Swapping side chains on a minibinder against a YdaS/YdaT antitoxin

The target was a putative antitoxin of a toxin-antitoxin system, YdaS/YdaT, from Methylobacterium.

Target sequence: MTDVRPLIEAAIRDRGSEARLAKACGVSQAAINKAKQVGRCSPNLAVRIEKACGISRRLLCPEFFRIPGENGAPIEGAAA

Starting binder sequence: SESDKDIFARYYDFFVDELLKNGDKDIEEVAKVVIERIEKLPNPKLRDFLIKVFDKVAKAPNVDEAMNVLDEVAEVILEAAKKNN

Modelled complex:
Amino acid sequence: MTDVRPLIEAAIRDRGSEARLAKACGVSQAAINKAKQVGRCSPNLAVRIEKACGISRRLLCPEFFRIPGENGAPIEGAAA
Amino acid sequence: SESDKDIFARYYDFFVDELLKNGDKDIEEVAKVVIERIEKLPNPKLRDFLIKVFDKVAKAPNVDEAMNVLDEVAEVILEAAKKNN
């Protein structure tokens, strides 16, 4: 289980507060705080943080977005 | 072979990439591109399911609602993958 709390804290610092990160992501402040306390980020929250702060969703939620292959464009082989 | 979770994750990932990369494209246009790719999947049950998911995404009024649709599906698939046997 990958602990992503340091990345969530980096996103909070980038926006200035949990409340500001929550606003930028379009989620409740409670959702941000829970993710920080648990050290895990849902696929949906990972995308929202990436959009707001540029932190890769593959780092925030590796169990979902960490896909074999190089570029993160999983077009080929998906049908295999 | 590739699990249902991995397959879904690839299309979710592709959808997000297209939205972030192409700010002028609307959700329906991006979802249709994704559906064209899904139609090539050999597993008919998974293919039909994913087409229904992305058709619902295509009809979402905004990016937040589209992502909520994907999040609901991601939760189900991720839990199923963890409880597989």

None of these binders was made or tested, so every structure and binding effect here is a prediction.

The first step made three swaps in the starting binder, R10->I, K40->R and N68->V, and predicted binding was weaker. R10, on the binder's first helix, had rested against target I67, P74 and A78, while binder K40 and N68 only grazed the target. The variant could not be placed on the target with confidence. Losing the long arginine was a plausible cause, but the swaps were not tested separately. The starting design remained the current lead.

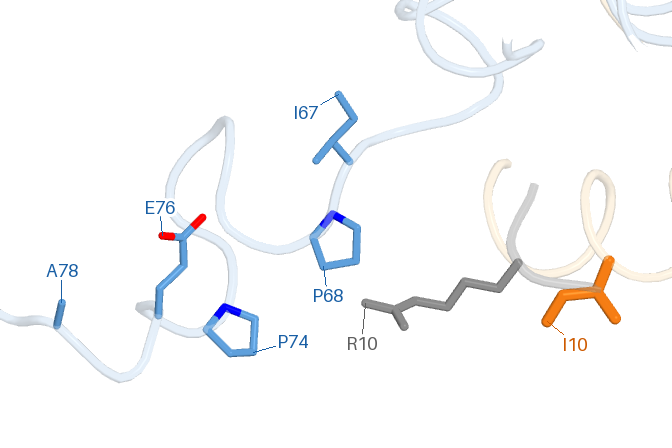
Binder R10->I near target I67, P74 and A78, with the old side chain in gray, the new one in orange and target residues in blue. Dashes in these pictures mark polar contacts in a single prediction; the text goes by what most predictions agree on, which may be fewer bonds.

The second step combined L20->E, E39->K and V76->E, which left computed binding about the same. Binder L20 had leaned on target K51, a contact the glutamate did not keep, and the other two positions had no stable partner before or after. Elsewhere, binder D24 gained a salt bridge to target K51 and binder A74 met target P43, but binder K82 came near the like charge of target R40. Gains and losses may have cancelled, and the swaps were not kept.

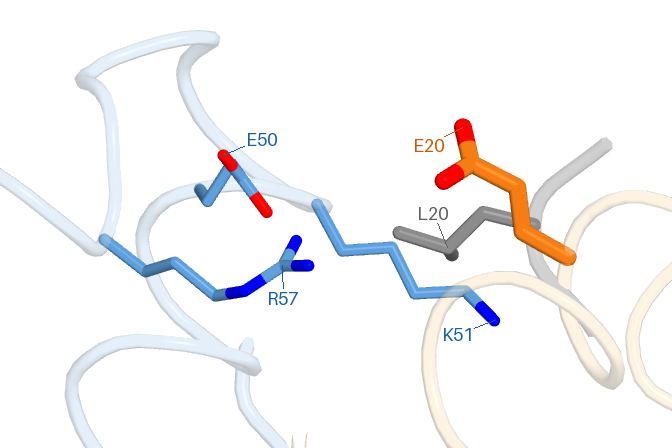
Binder L20->E beside target E50, K51 and R57.

Next, D13->L was predicted to impair binding severely. In the binder's first helix, D13 had formed salt bridges with target R57 and R58, made a backbone hydrogen bond with R57, and touched target F65 and I67. With leucine, no reliable binding mode emerged. Leucine is similar in size but uncharged, so it probably left the arginines without the partner they needed.

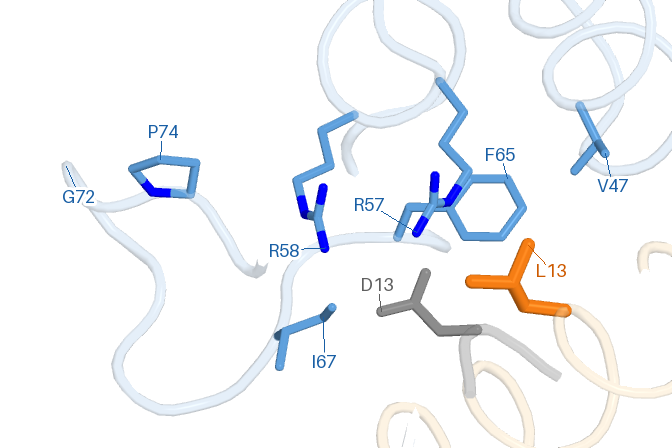
Binder D13->L among target R57, R58, F65 and I67.

The fourth step introduced E2->Y, A9->V and N62->S, and the predicted effect was positive. Binder A9 had touched target F64, whereas valine reached both F64 and F65. Binder E2, in a loop, had only brushed target G77, while tyrosine lay against target I75. Binder position 62 stayed out of contact.

The binder also shifted. Its K5 moved a hydrogen bond from the backbone of target E63 to that of F64, its L20 gained a backbone hydrogen bond with target K51, and its D13 and V16 gave up some contact with target R57. Better coverage of hydrophobic surface may explain the gain, though no single swap could be credited. All three were carried into the current lead.

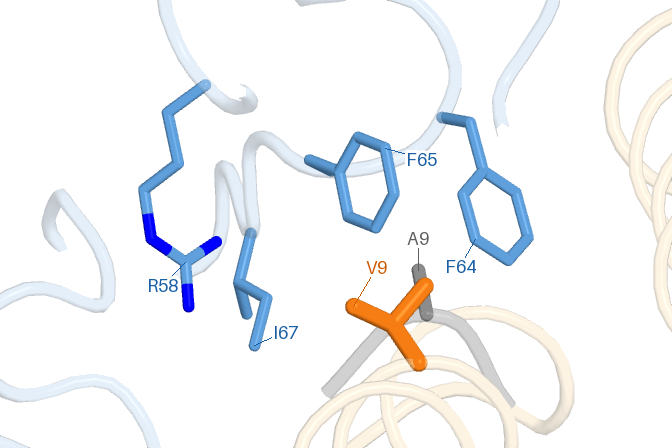
Binder A9->V with target R58, F64, F65 and I67.

With N68->S, predicted binding was essentially unchanged. Neither asparagine nor serine held a lasting target contact from this spot on the binder's fourth helix, so there was apparently little to gain or lose. The current lead kept N68.

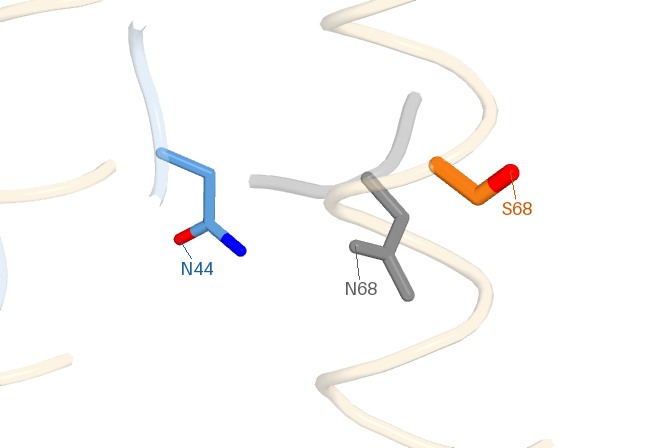
Binder N68->S near target N44.

The sixth step tried A74->N, and computed binding went down. Both residues touched target F64 from the fourth helix, but with asparagine the binder moved. It recovered contacts with target R57, yet lost the hydrogen bonds from its K5 and L20 and the contact between its V9 and target F65. A larger, polar amide was probably a poor neighbour for the phenyl ring, and alanine stayed.

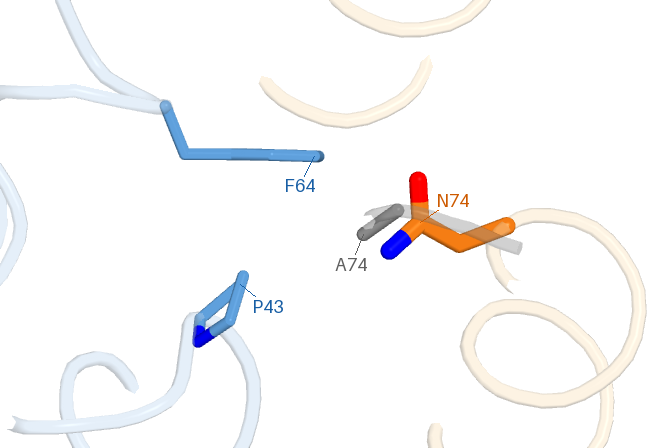
Binder A74->N next to target P43 and F64.

The swap F8->I had a strongly negative predicted effect. Binder F8 had lain against target F64 from the first helix, and the isoleucine variant gave no dependable complex. Isoleucine preserves hydrophobicity, which suggested that the reach or flat face of the ring mattered too.

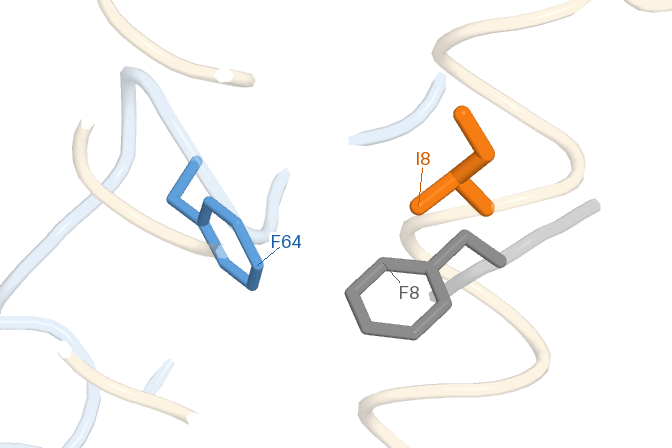
Binder F8->I beside target F64.

The eighth step, with F8->V, Y12->F and N68->D, was predicted to diminish binding. It removed the ring that met target F64 and took the hydroxyl off binder Y12, which had sat against target P43, F64 and F65. Binder N68 had no regular partner. The variant's placement was uncertain, and the loss could not be assigned to one swap. The contacts did not explain why it was milder than with F8->I alone.

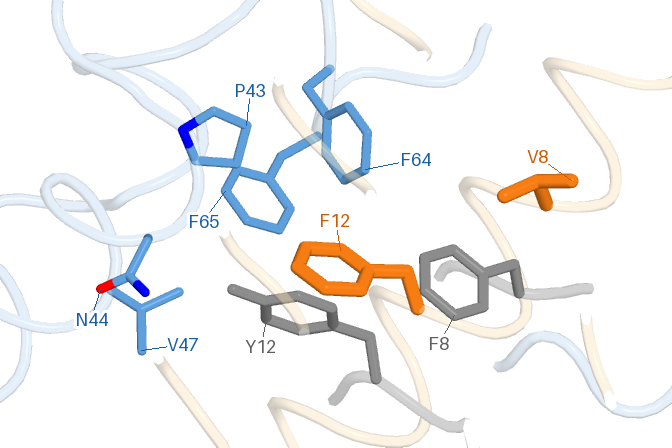
Binder Y12->F and F8->V with target P43, N44, F64 and F65.

When F8->L was tried alone, predicted binding was far weaker. The contact between binder F8 and target F64 again gave way to an uncertain complex. Leucine generally suits a helix better than isoleucine or valine, so the missing aromatic ring was a likelier common cause than a disturbed helix. F8 was retained.

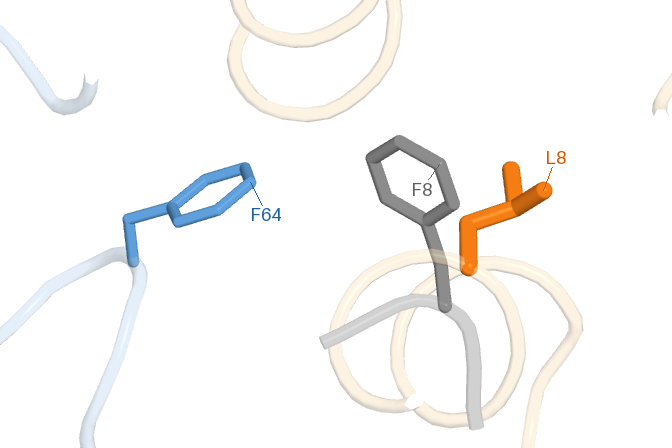
Binder F8->L beside target F64.

The tenth step was Y12->T, and computed binding went down sharply. The binder's tyrosine had spanned target P43, F64 and F65, whereas the threonine variant found no convincing fit. A short, branched side chain probably could not cover this broad patch of rings.

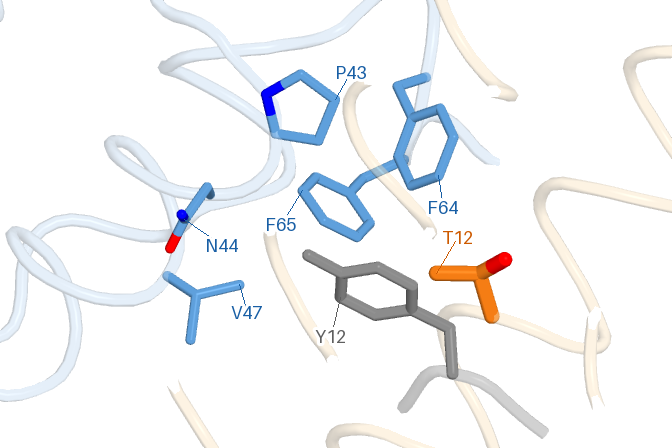
Binder Y12->T facing target P43, V47, F64 and F65.

The swap D13->L was then repeated on the current lead, and its predicted effect was again strongly negative. Here binder D13 had only its salt bridge to target R57, yet replacing it still left the binder without a reliable position. Similar results in two backgrounds supported the inference that this charge pairing anchored the interface.

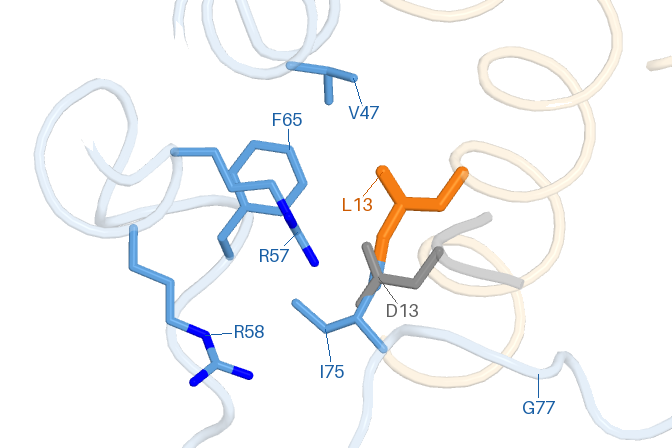
Binder D13->L near target V47, R57, R58 and F65.

The twelfth step brought together V9->L, D17->S and L78->G, and was predicted to impair binding greatly. Binder V9 had covered target F64 and F65, binder D17 had a salt bridge to target R57, and binder L78 had touched target E63. No trustworthy complex was obtained. Crowding by leucine, the lost charge or a helix loosened by glycine could each have contributed. The current lead stood.

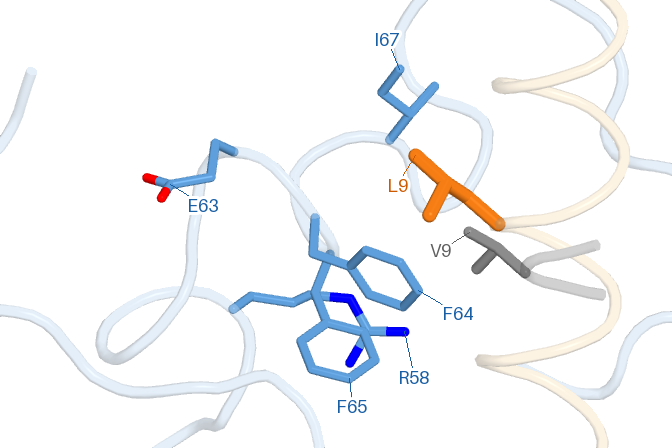
Binder V9->L among target E63, F64, F65 and I67.

After K21->A, predicted binding was stronger. Neither residue made a persistent target contact, so the contacts did not explain the gain. Alanine may have steadied the binder's first helix, or removing a positive charge may have suited a site rich in arginine and lysine. The swap joined the current lead.

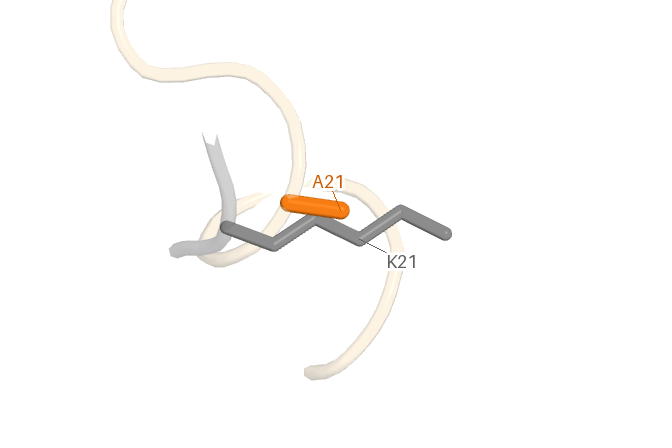
Binder K21->A, with no target residue close enough to be drawn.

The fourteenth step, M67->R, was predicted to diminish binding by a wide margin. Methionine had rested on target N44 from the binder's fourth helix, and the arginine variant could not be positioned reliably. A positive charge near target R48 may have been repelled, or been costly to bury. M67 stayed.

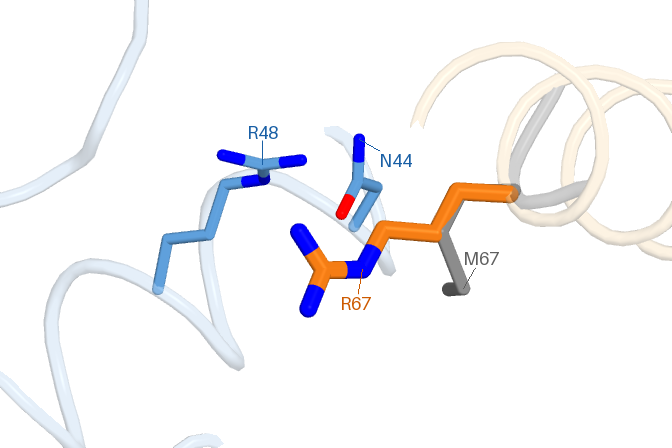
Binder M67->R near target N44 and R48, with the variant laid onto the earlier design's pose.

With L78->V, computed binding went up. Leucine and valine both contacted target E63 and F64 from the binder's fourth helix. The smaller side chain may have fitted more comfortably, although the unchanged partners offered no clear explanation. V78 was carried forward.

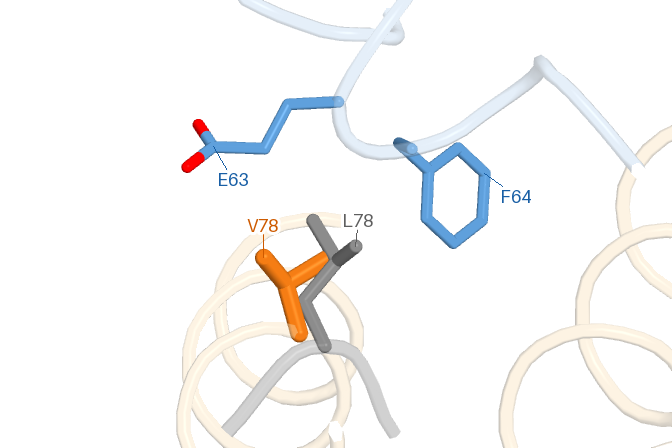
Binder L78->V against target E63 and F64.

The sixteenth step tried L20->E on its own, and it was predicted to boost binding. Leucine had touched target K51 and shared a backbone hydrogen bond with it, while glutamate kept the contact without that bond. An acid beside a lysine could be favorable, though no salt bridge was seen. The same swap had been part of the neutral second step, where its companions or the earlier background may have masked a benefit. This variant became the current lead.

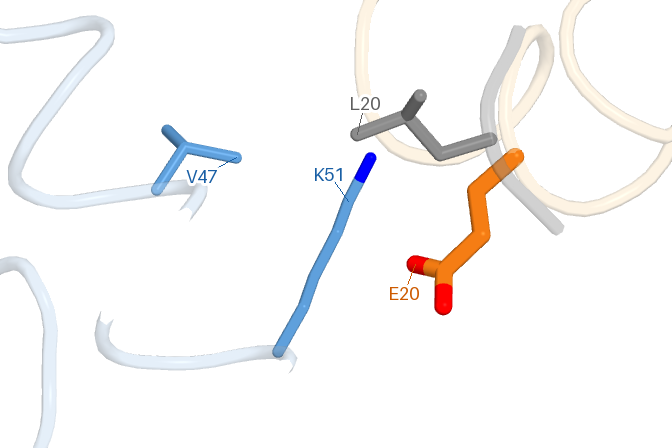
Binder L20->E with target V47 and K51.

The swap A74->V made predicted binding much weaker. Valine kept the contact with target F64 and added target P43. However, binder D71 lost P43 and exchanged its hydrogen bond to the backbone of target N44 for another to that residue, while binder V78 lost target E63. Together with A74->N, this suggested that the position had little spare room for either polar or hydrophobic bulk. The swap was dropped.

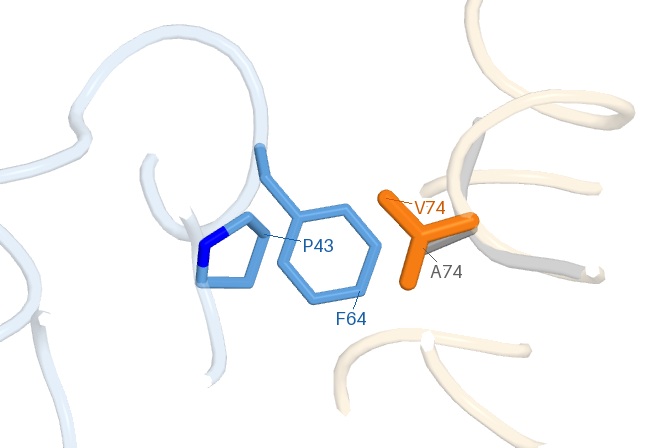
Binder A74->V beside target P43 and F64, with the old binder laid onto the new pose.

The best design overall came from the sixteenth step and carried E2->Y, A9->V, L20->E, K21->A, N62->S and L78->V. Its predicted binding was far stronger than that of the starting binder, and its interface was modelled with confidence.

Final binder sequence: SYSDKDIFVRYYDFFVDELEANGDKDIEEVAKVVIERIEKLPNPKLRDFLIKVFDKVAKAPSVDEAMNVLDEVAEVIVEAAKKNN

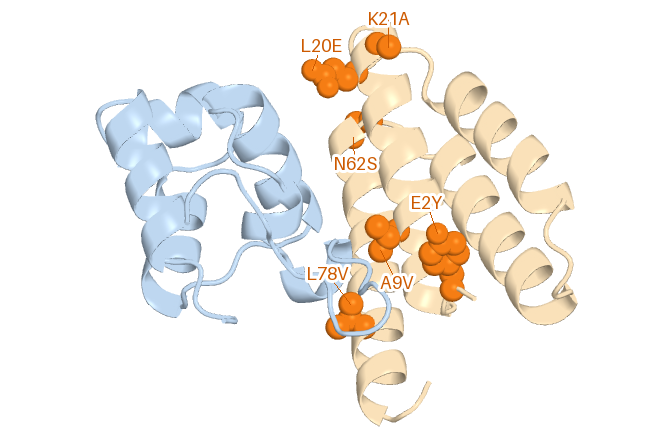
The whole final complex, with the target in pale blue, the binder in pale orange and side chains that differ from the start as orange spheres.

The predictions favored a binder whose first and fourth helices enclosed target F64 and covered the neighbouring F65 and P43. On the binder, that meant aromatic rings at F8 and Y12, compact hydrophobic side chains at V9 and V78, and a very small one at A74. Hydrogen bonds bordered this patch, from binder K5 to the backbone of target F64 and R66, and from binder Y12 and D71 to the backbone of target N44.

They also favored acidic residues opposite the target's basic ones. Binder D13, paired with target R57 and R58, had the clearest support, and binder E20 was preferred to leucine beside target K51. Binder D17 and D64 paired with target R57 and R48 respectively, though neither was swapped alone. The binder changes to avoid, by these predictions, were removing the rings at positions 8 and 12, replacing the acid at 13 with a hydrophobic residue, placing arginine at 67, and enlarging the alanine at 74.